Substitutions in a minibinder against a DUF1657 protein

The target is a DUF1657 domain-containing protein from Desulfosporosinus sp. I2: MTVQQDMQKAVAAAQSALGTYATFSESTQDQSAKQMFKEMTGDMHKHVAMLNSRLGYLTENNDLNQKTQA

The starting design is an 80-residue minibinder: DRRRRRELRRILRILREILETIAQNRRRVRKLKKAAESGKSGMSPDDAVFAVKFLSFLSIELTIIITNLIELVAEAEEEQ

The predicted pose of the binder on its target:
């Protein structure tokens, strides 16, 4: 299993979390809970963006990911 | 070699930050559940119970995936 494949799994899992946090943020009327879910969404979004950037770099630079999925 | 090691270390740092974020999010959600159960939150107790159950499952799944990836990347770094 390559680093690229495992990073893709991590991105997909984080995006699922991102959607879930956003859903709970929309469904609550409690401002404290809404702010909490909003912060959780923002934090996960940053991590997804960082992982996607590294995944794009690995894909474009095969010499860094020597076992890209054939 | 040096460039590959630096890249792998960058990925490790990001992954460890994600684990810390997951842990923080788990704590926040459990606090919300307790506040909702005691009537100290405007969130419905049923919604809070559902949120805690679903997010706990998600956190466990994310932790397993991220932890496995950390070990794979660390092994790749050491093989240099």

The site is a long, mostly helical surface. The binder's first helix runs along target M36, M40, H47, M50, L51 and R54, and its second follows the target from F24 back to V3, past a series of alanines. Every structure and outcome here is a computational prediction, not an assay result. Each round is compared with the working design, the best so far, and only an improvement is carried forward.

Round 1. F50->Y adds a hydroxyl to a second-helix ring that rests against target F24. The variant is about as good a predicted binder as the starting design. Tyrosine keeps that contact, so the hydroxyl seems to add little. Elsewhere, hydrogen bonds to target H47 and Y21 disappear without evident net cost.

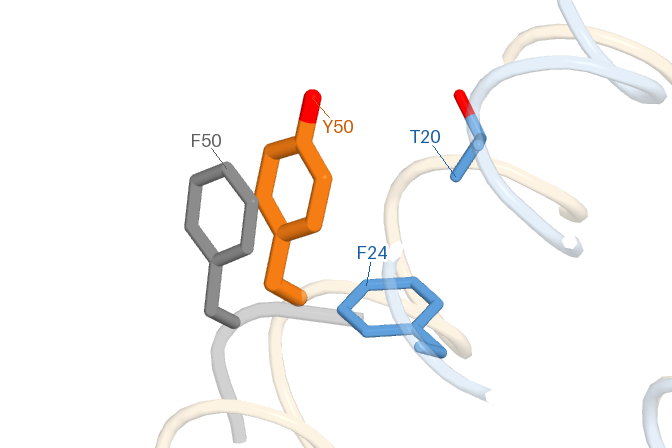
F50->Y near target T20 and F24, with the old binder laid onto the new pose, the old side chain in gray, the new in orange and target residues in blue. Only one of the repeated predictions is pictured each time, with dashes for its possible hydrogen bonds; a bond that most other predictions lack is treated as absent in the text.

Round 2. T21->R replaces a first-helix threonine that lies against target H47 and hydrogen-bonds to it. Predicted binding is essentially unchanged. The arginine forms a salt bridge with target D43 instead, apparently an even trade.

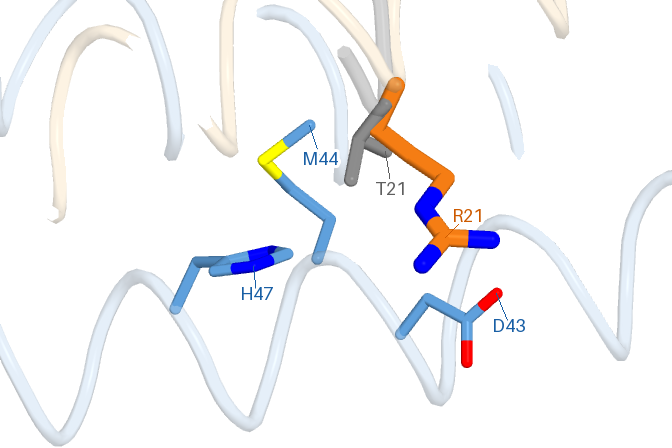
T21->R with target D43, M44 and H47.

Round 3. F57->Q puts a polar amide in place of a second-helix ring that has no lasting contact with the target. The result is a better predicted binder and becomes the working design. Glutamine makes no lasting contact either, but binder R28 gains a salt bridge with target D43, while binder L55 and L58 reach target F37 and T20, respectively. The benefit is probably indirect, perhaps through how the helices settle.

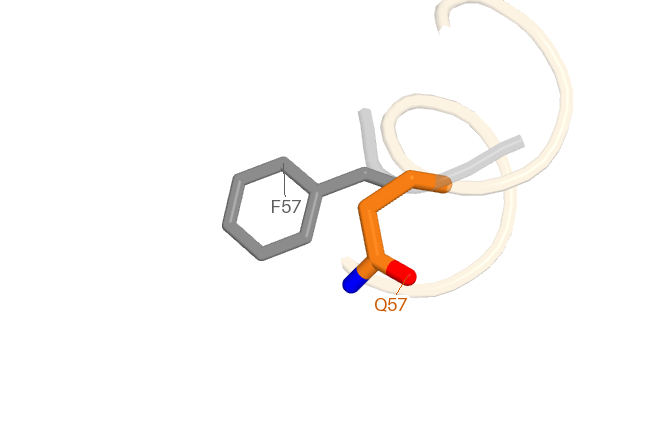
F57->Q, with no target residue close enough to be drawn.

Round 4. F54->L + L69->R changes two second-helix residues: the phenylalanine touches target T20 and F24, and the leucine touches target D6 and M7. This variant is a poorer predicted binder. It sits differently, with L54 against target A17, T20 and Y21, and R69 meeting target V3 and forming a salt bridge with target D6. Both positions give up a hydrophobic partner, and the first helix loses contacts with target M7 and L51. The salt bridge may not repay that packing, but neither substitution can be blamed alone.

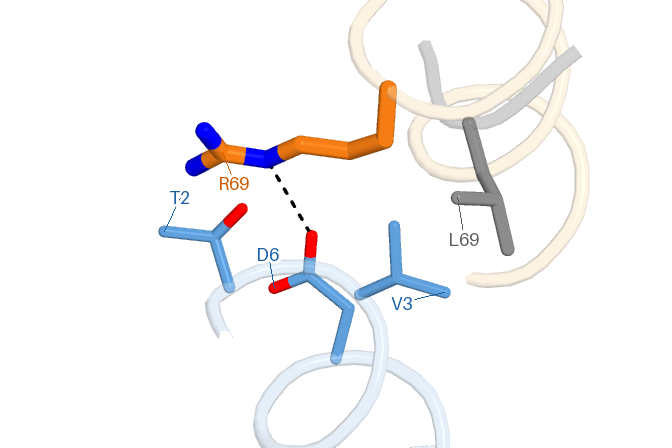
L69->R near target T2, V3 and D6, with the old binder laid onto the new pose.

Round 5. D1->S removes a charged side chain at the binder's N-terminus, which makes no persistent target contact. The variant is an equally good predicted binder, or nearly so. Serine also stays clear of the target. The binder moves, gaining contacts with target V3 and F24 and losing others around target M36, D43 and H47, changes that may cancel.

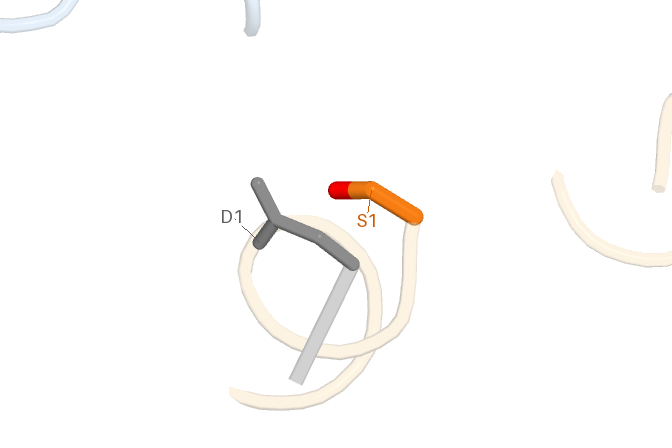
D1->S, with no target residue near enough to show.

Round 6. R3->K + I14->V alters the first helix, where the arginine grazes target Y57 and the isoleucine nestles among target M50, L51 and R54. A poorer predicted binder results. Lysine only brushes target Y57 and N61, while valine keeps target M50 and L51 but no longer reaches R54. Shortening a well-packed side chain is the likelier cause, although the pair does not isolate it.

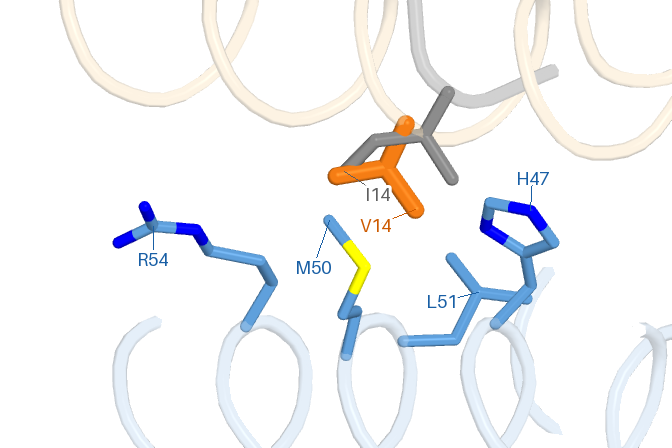
I14->V with target H47, M50, L51 and R54.

Round 7. I14->M + I18->H replaces neighboring first-helix isoleucines. Both touch target L51; I14 also meets target M50 and R54, and I18 meets target H47. The variant is a far poorer predicted binder. M14 retains target M50 and R54, and H18 touches target M50 and hydrogen-bonds to target H47. Neither reaches target L51, which also loses binder L15. A polar bond seems a poor exchange for hydrophobic cover of this leucine.

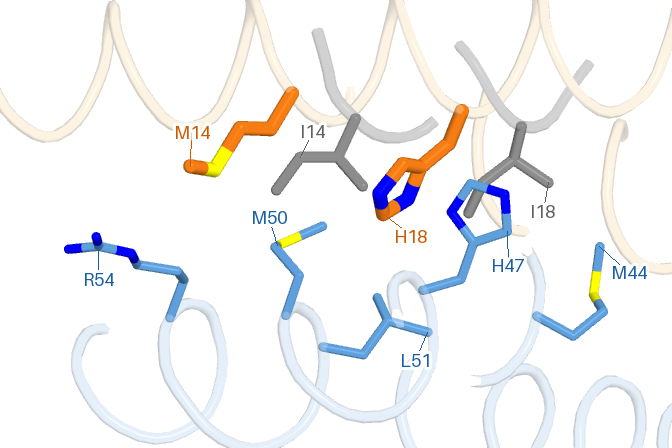
I14->M + I18->H with target M44, H47, M50, L51 and R54.

Round 8. F54->M + N68->A changes the ring lying against target T20 and F24, along with a second-helix asparagine that has no regular target partner. The pair gives a better predicted binder, which becomes the working design. Methionine keeps target F24, alanine stays off the interface, and binder L62 gains target A14 and M44, although binder L55 loses target F37. Flexible methionine may let the helix seat more closely while still reaching F24, which leucine missed in round 4. Alanine may also stabilize the helix, so the credit cannot be divided.

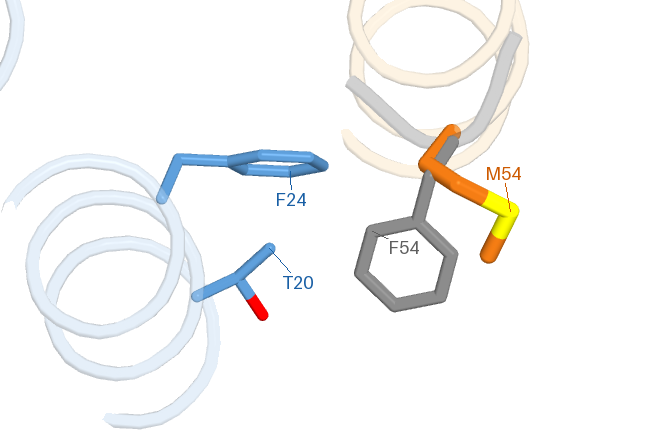
F54->M with target T20 and F24.

Round 9. I22->Q + M43->Q + E79->Q introduces glutamines where the binder grazes target M44, where its loop leans on target F37, and at a position near its C-terminus with no lasting target contact. This is a poorer predicted binder. Q22 hydrogen-bonds to target Y21, Q43 merely skims target T28, D30 and A33, and Q79 remains unengaged. Losing methionine against an aromatic ring is a plausible cost, though the substitutions are not separated.

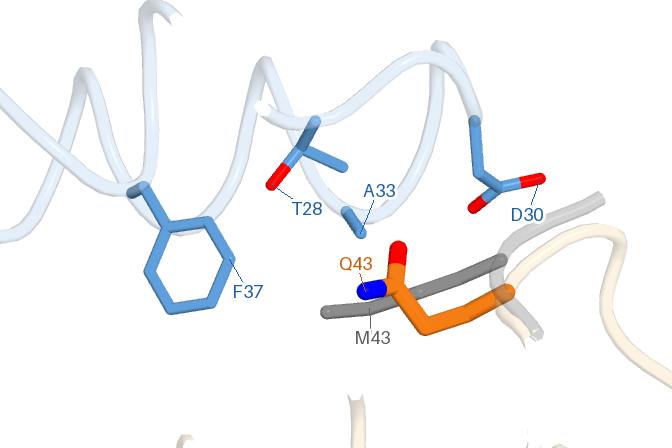
M43->Q with target T28, D30, A33 and F37.

Round 10. Q24->R puts a positive charge on a first-helix position in faint contact with target D43. The variant is a comparable predicted binder. Arginine forms a salt bridge with that aspartate, but as in round 2 there is no net gain, perhaps because water competes for exposed charges.

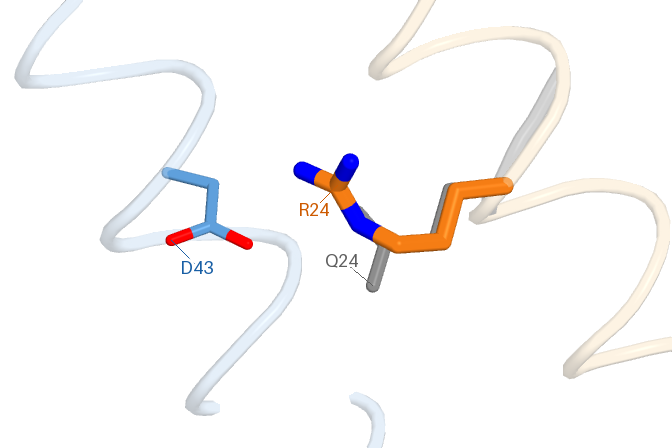
Q24->R with target D43.

Round 11. L55->A trims a second-helix leucine that sits against target Y21 and F24. The outcome is a much poorer predicted binder. Alanine hardly reaches target Y21 and loses F24 altogether. This single substitution points clearly to a need for hydrophobic bulk beside these rings, where a methyl group probably leaves a gap.

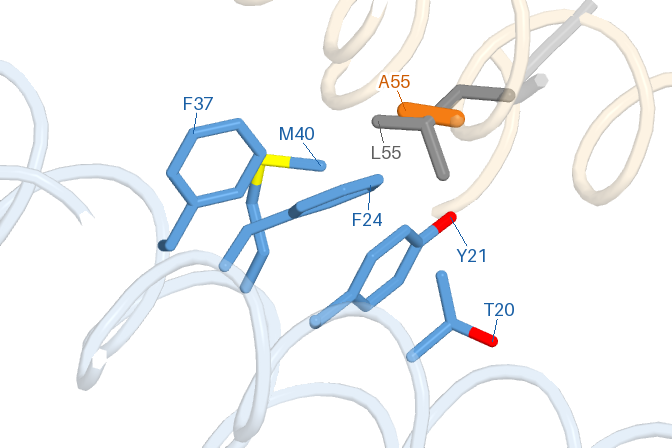
L55->A with target T20, Y21, F24, F37 and M40.

Round 12. R4->L + T21->S changes an arginine touching target D63 and the threonine hydrogen-bonded to target H47. The variant is neither a better nor a poorer predicted binder. Leucine finds no stable partner, and serine touches target H47 without the hydrogen bond. Together with round 2, this suggests that the bond is dispensable.

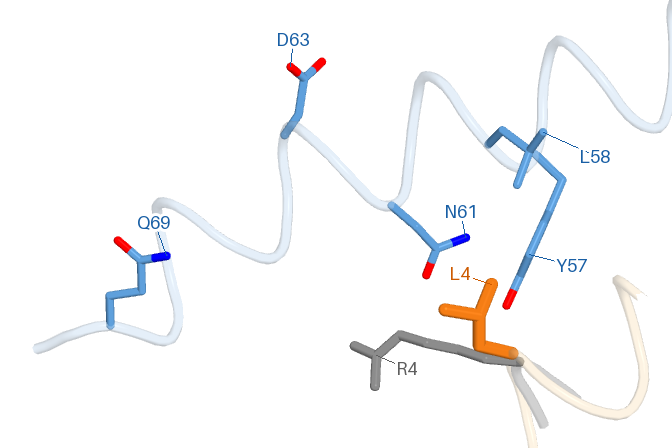
R4->L with target Y57, L58, N61, D63 and Q69.

Round 13. I14->V + N25->S shortens the isoleucine among target M50, L51 and R54 and a first-helix asparagine against target M40. This combination is a far poorer predicted binder. The binder repositions: S25 still touches target M40, but V14 keeps only target M50. Every replacement of I14 has come with a decline, suggesting that isoleucine's length and branching both matter, though it is never changed alone.

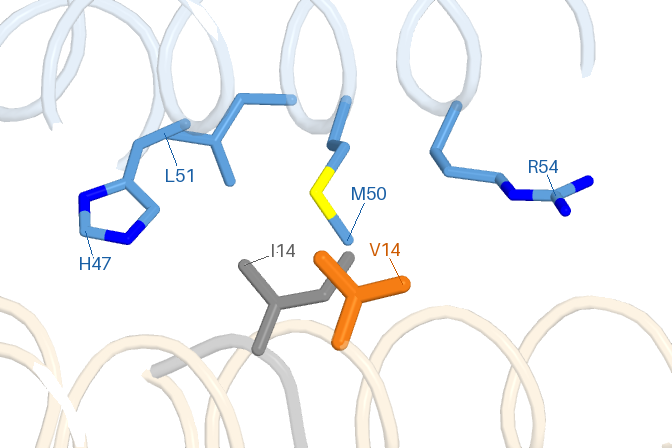
I14->V with target H47, M50, L51 and R54.

Round 14. I22->V + L32->F + L58->Y shrinks a residue grazing target M44 and enlarges two leucines. Binder L32 meets target A33, M36 and F37, while binder L58 meets target A17 and T20. The variant is a much poorer predicted binder. V22 and F32 keep the same partners, but Y58 loses target A17, and binder V29 loses target M40. Rigid rings may be too bulky where leucines fit closely, but the individual effects are unknown.

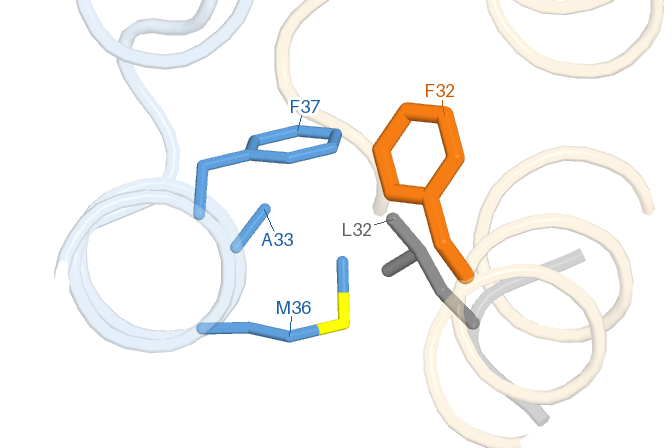
L32->F with target A33, M36 and F37.

Round 15. R4->L + E17->D + L72->T changes the arginine against target D63, a first-helix glutamate skimming target H47 and M50, and a second-helix leucine against target V3 and D6. A better predicted binder emerges and becomes the working design. L4 now touches target D63 and L64, and D17 only brushes target H47. T72 keeps target V3 and hydrogen-bonds to target D6. Threonine's methyl and hydroxyl suit this mixed patch, and R4->L brought no gain in round 12's pair, so T72 is a plausible but unproven source of the improvement.

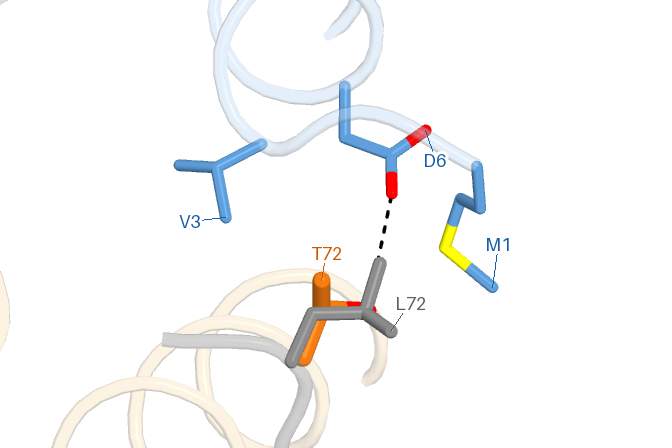
L72->T with target M1, V3 and D6.

Round 16. D47->E lengthens an acidic second-helix residue that has no sustained target contact. Predicted binding stays about level. Glutamate finds no partner either, as might be expected when the charge is conserved away from close packing.

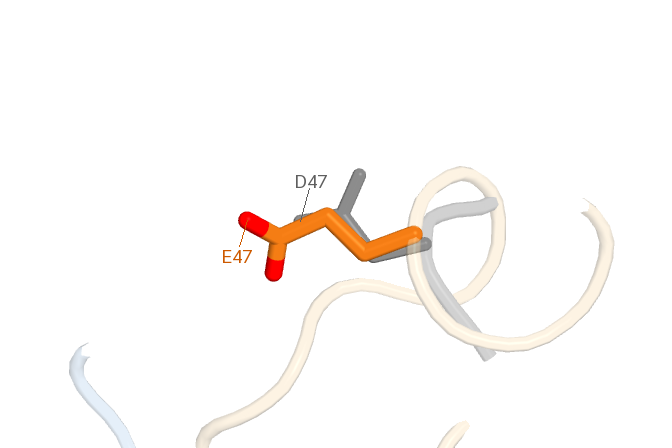
D47->E, with no target residue within drawing range.

Round 17. R3->A removes the long side chain that grazes target Y57. The variant is a similar predicted binder to the working design. Alanine keeps a faint contact with that tyrosine, so the arginine seems unnecessary, which strengthens the suspicion that I14->V caused the decline in round 6.

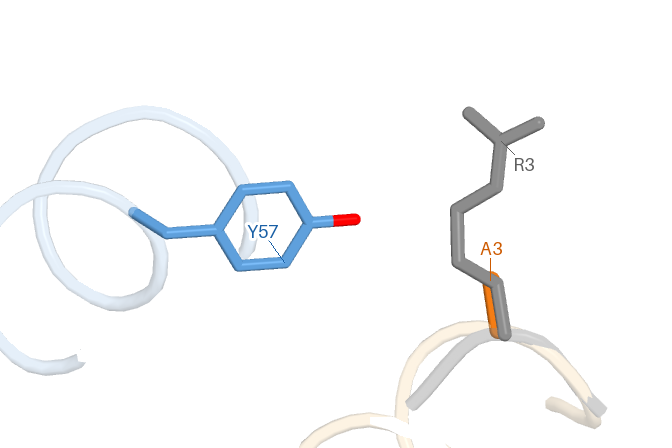
R3->A with target Y57.

The best design overall comes from round 15 and carries R4->L + E17->D + F54->M + F57->Q + N68->A + L72->T. It is a far better predicted binder than the starting design, and its interface is modelled with confidence.

Its sequence is: DRRLRRELRRILRILRDILETIAQNRRRVRKLKKAAESGKSGMSPDDAVFAVKMLSQLSIELTIIITALIETVAEAEEEQ

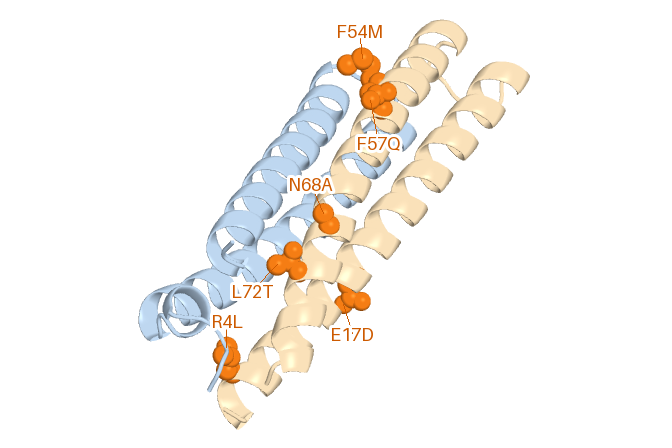
The final complex, with the target in pale blue, the binder in pale orange and side chains that differ from the start as orange spheres.

The predictions favor closely fitted hydrophobic side chains along both binder helices. The clearest case is binder L55 against target Y21 and F24. Evidence from combined substitutions also supports keeping binder I14 and I18 over the target's H47, M50 and L51 patch, binder L32 beside target M36 and F37, binder L58 over target A17 and T20, and binder L69 beside target M7.

Around this core, the favored design has methionine at binder position 54 against target F24, threonine at 72 bonded to target D6, and glutamine at 57, off the interface. Binder E7 and R28 supply salt bridges to target R54 and to target E39 and D43, respectively, although neither is varied. Binder positions 3, 21 and 24 appear tolerant, and extra arginines facing target D43 bring no predicted gain. The predictions argue against shrinking the core side chains, replacing snug leucines with aromatic rings, or giving up hydrophobic packing for a new polar bond.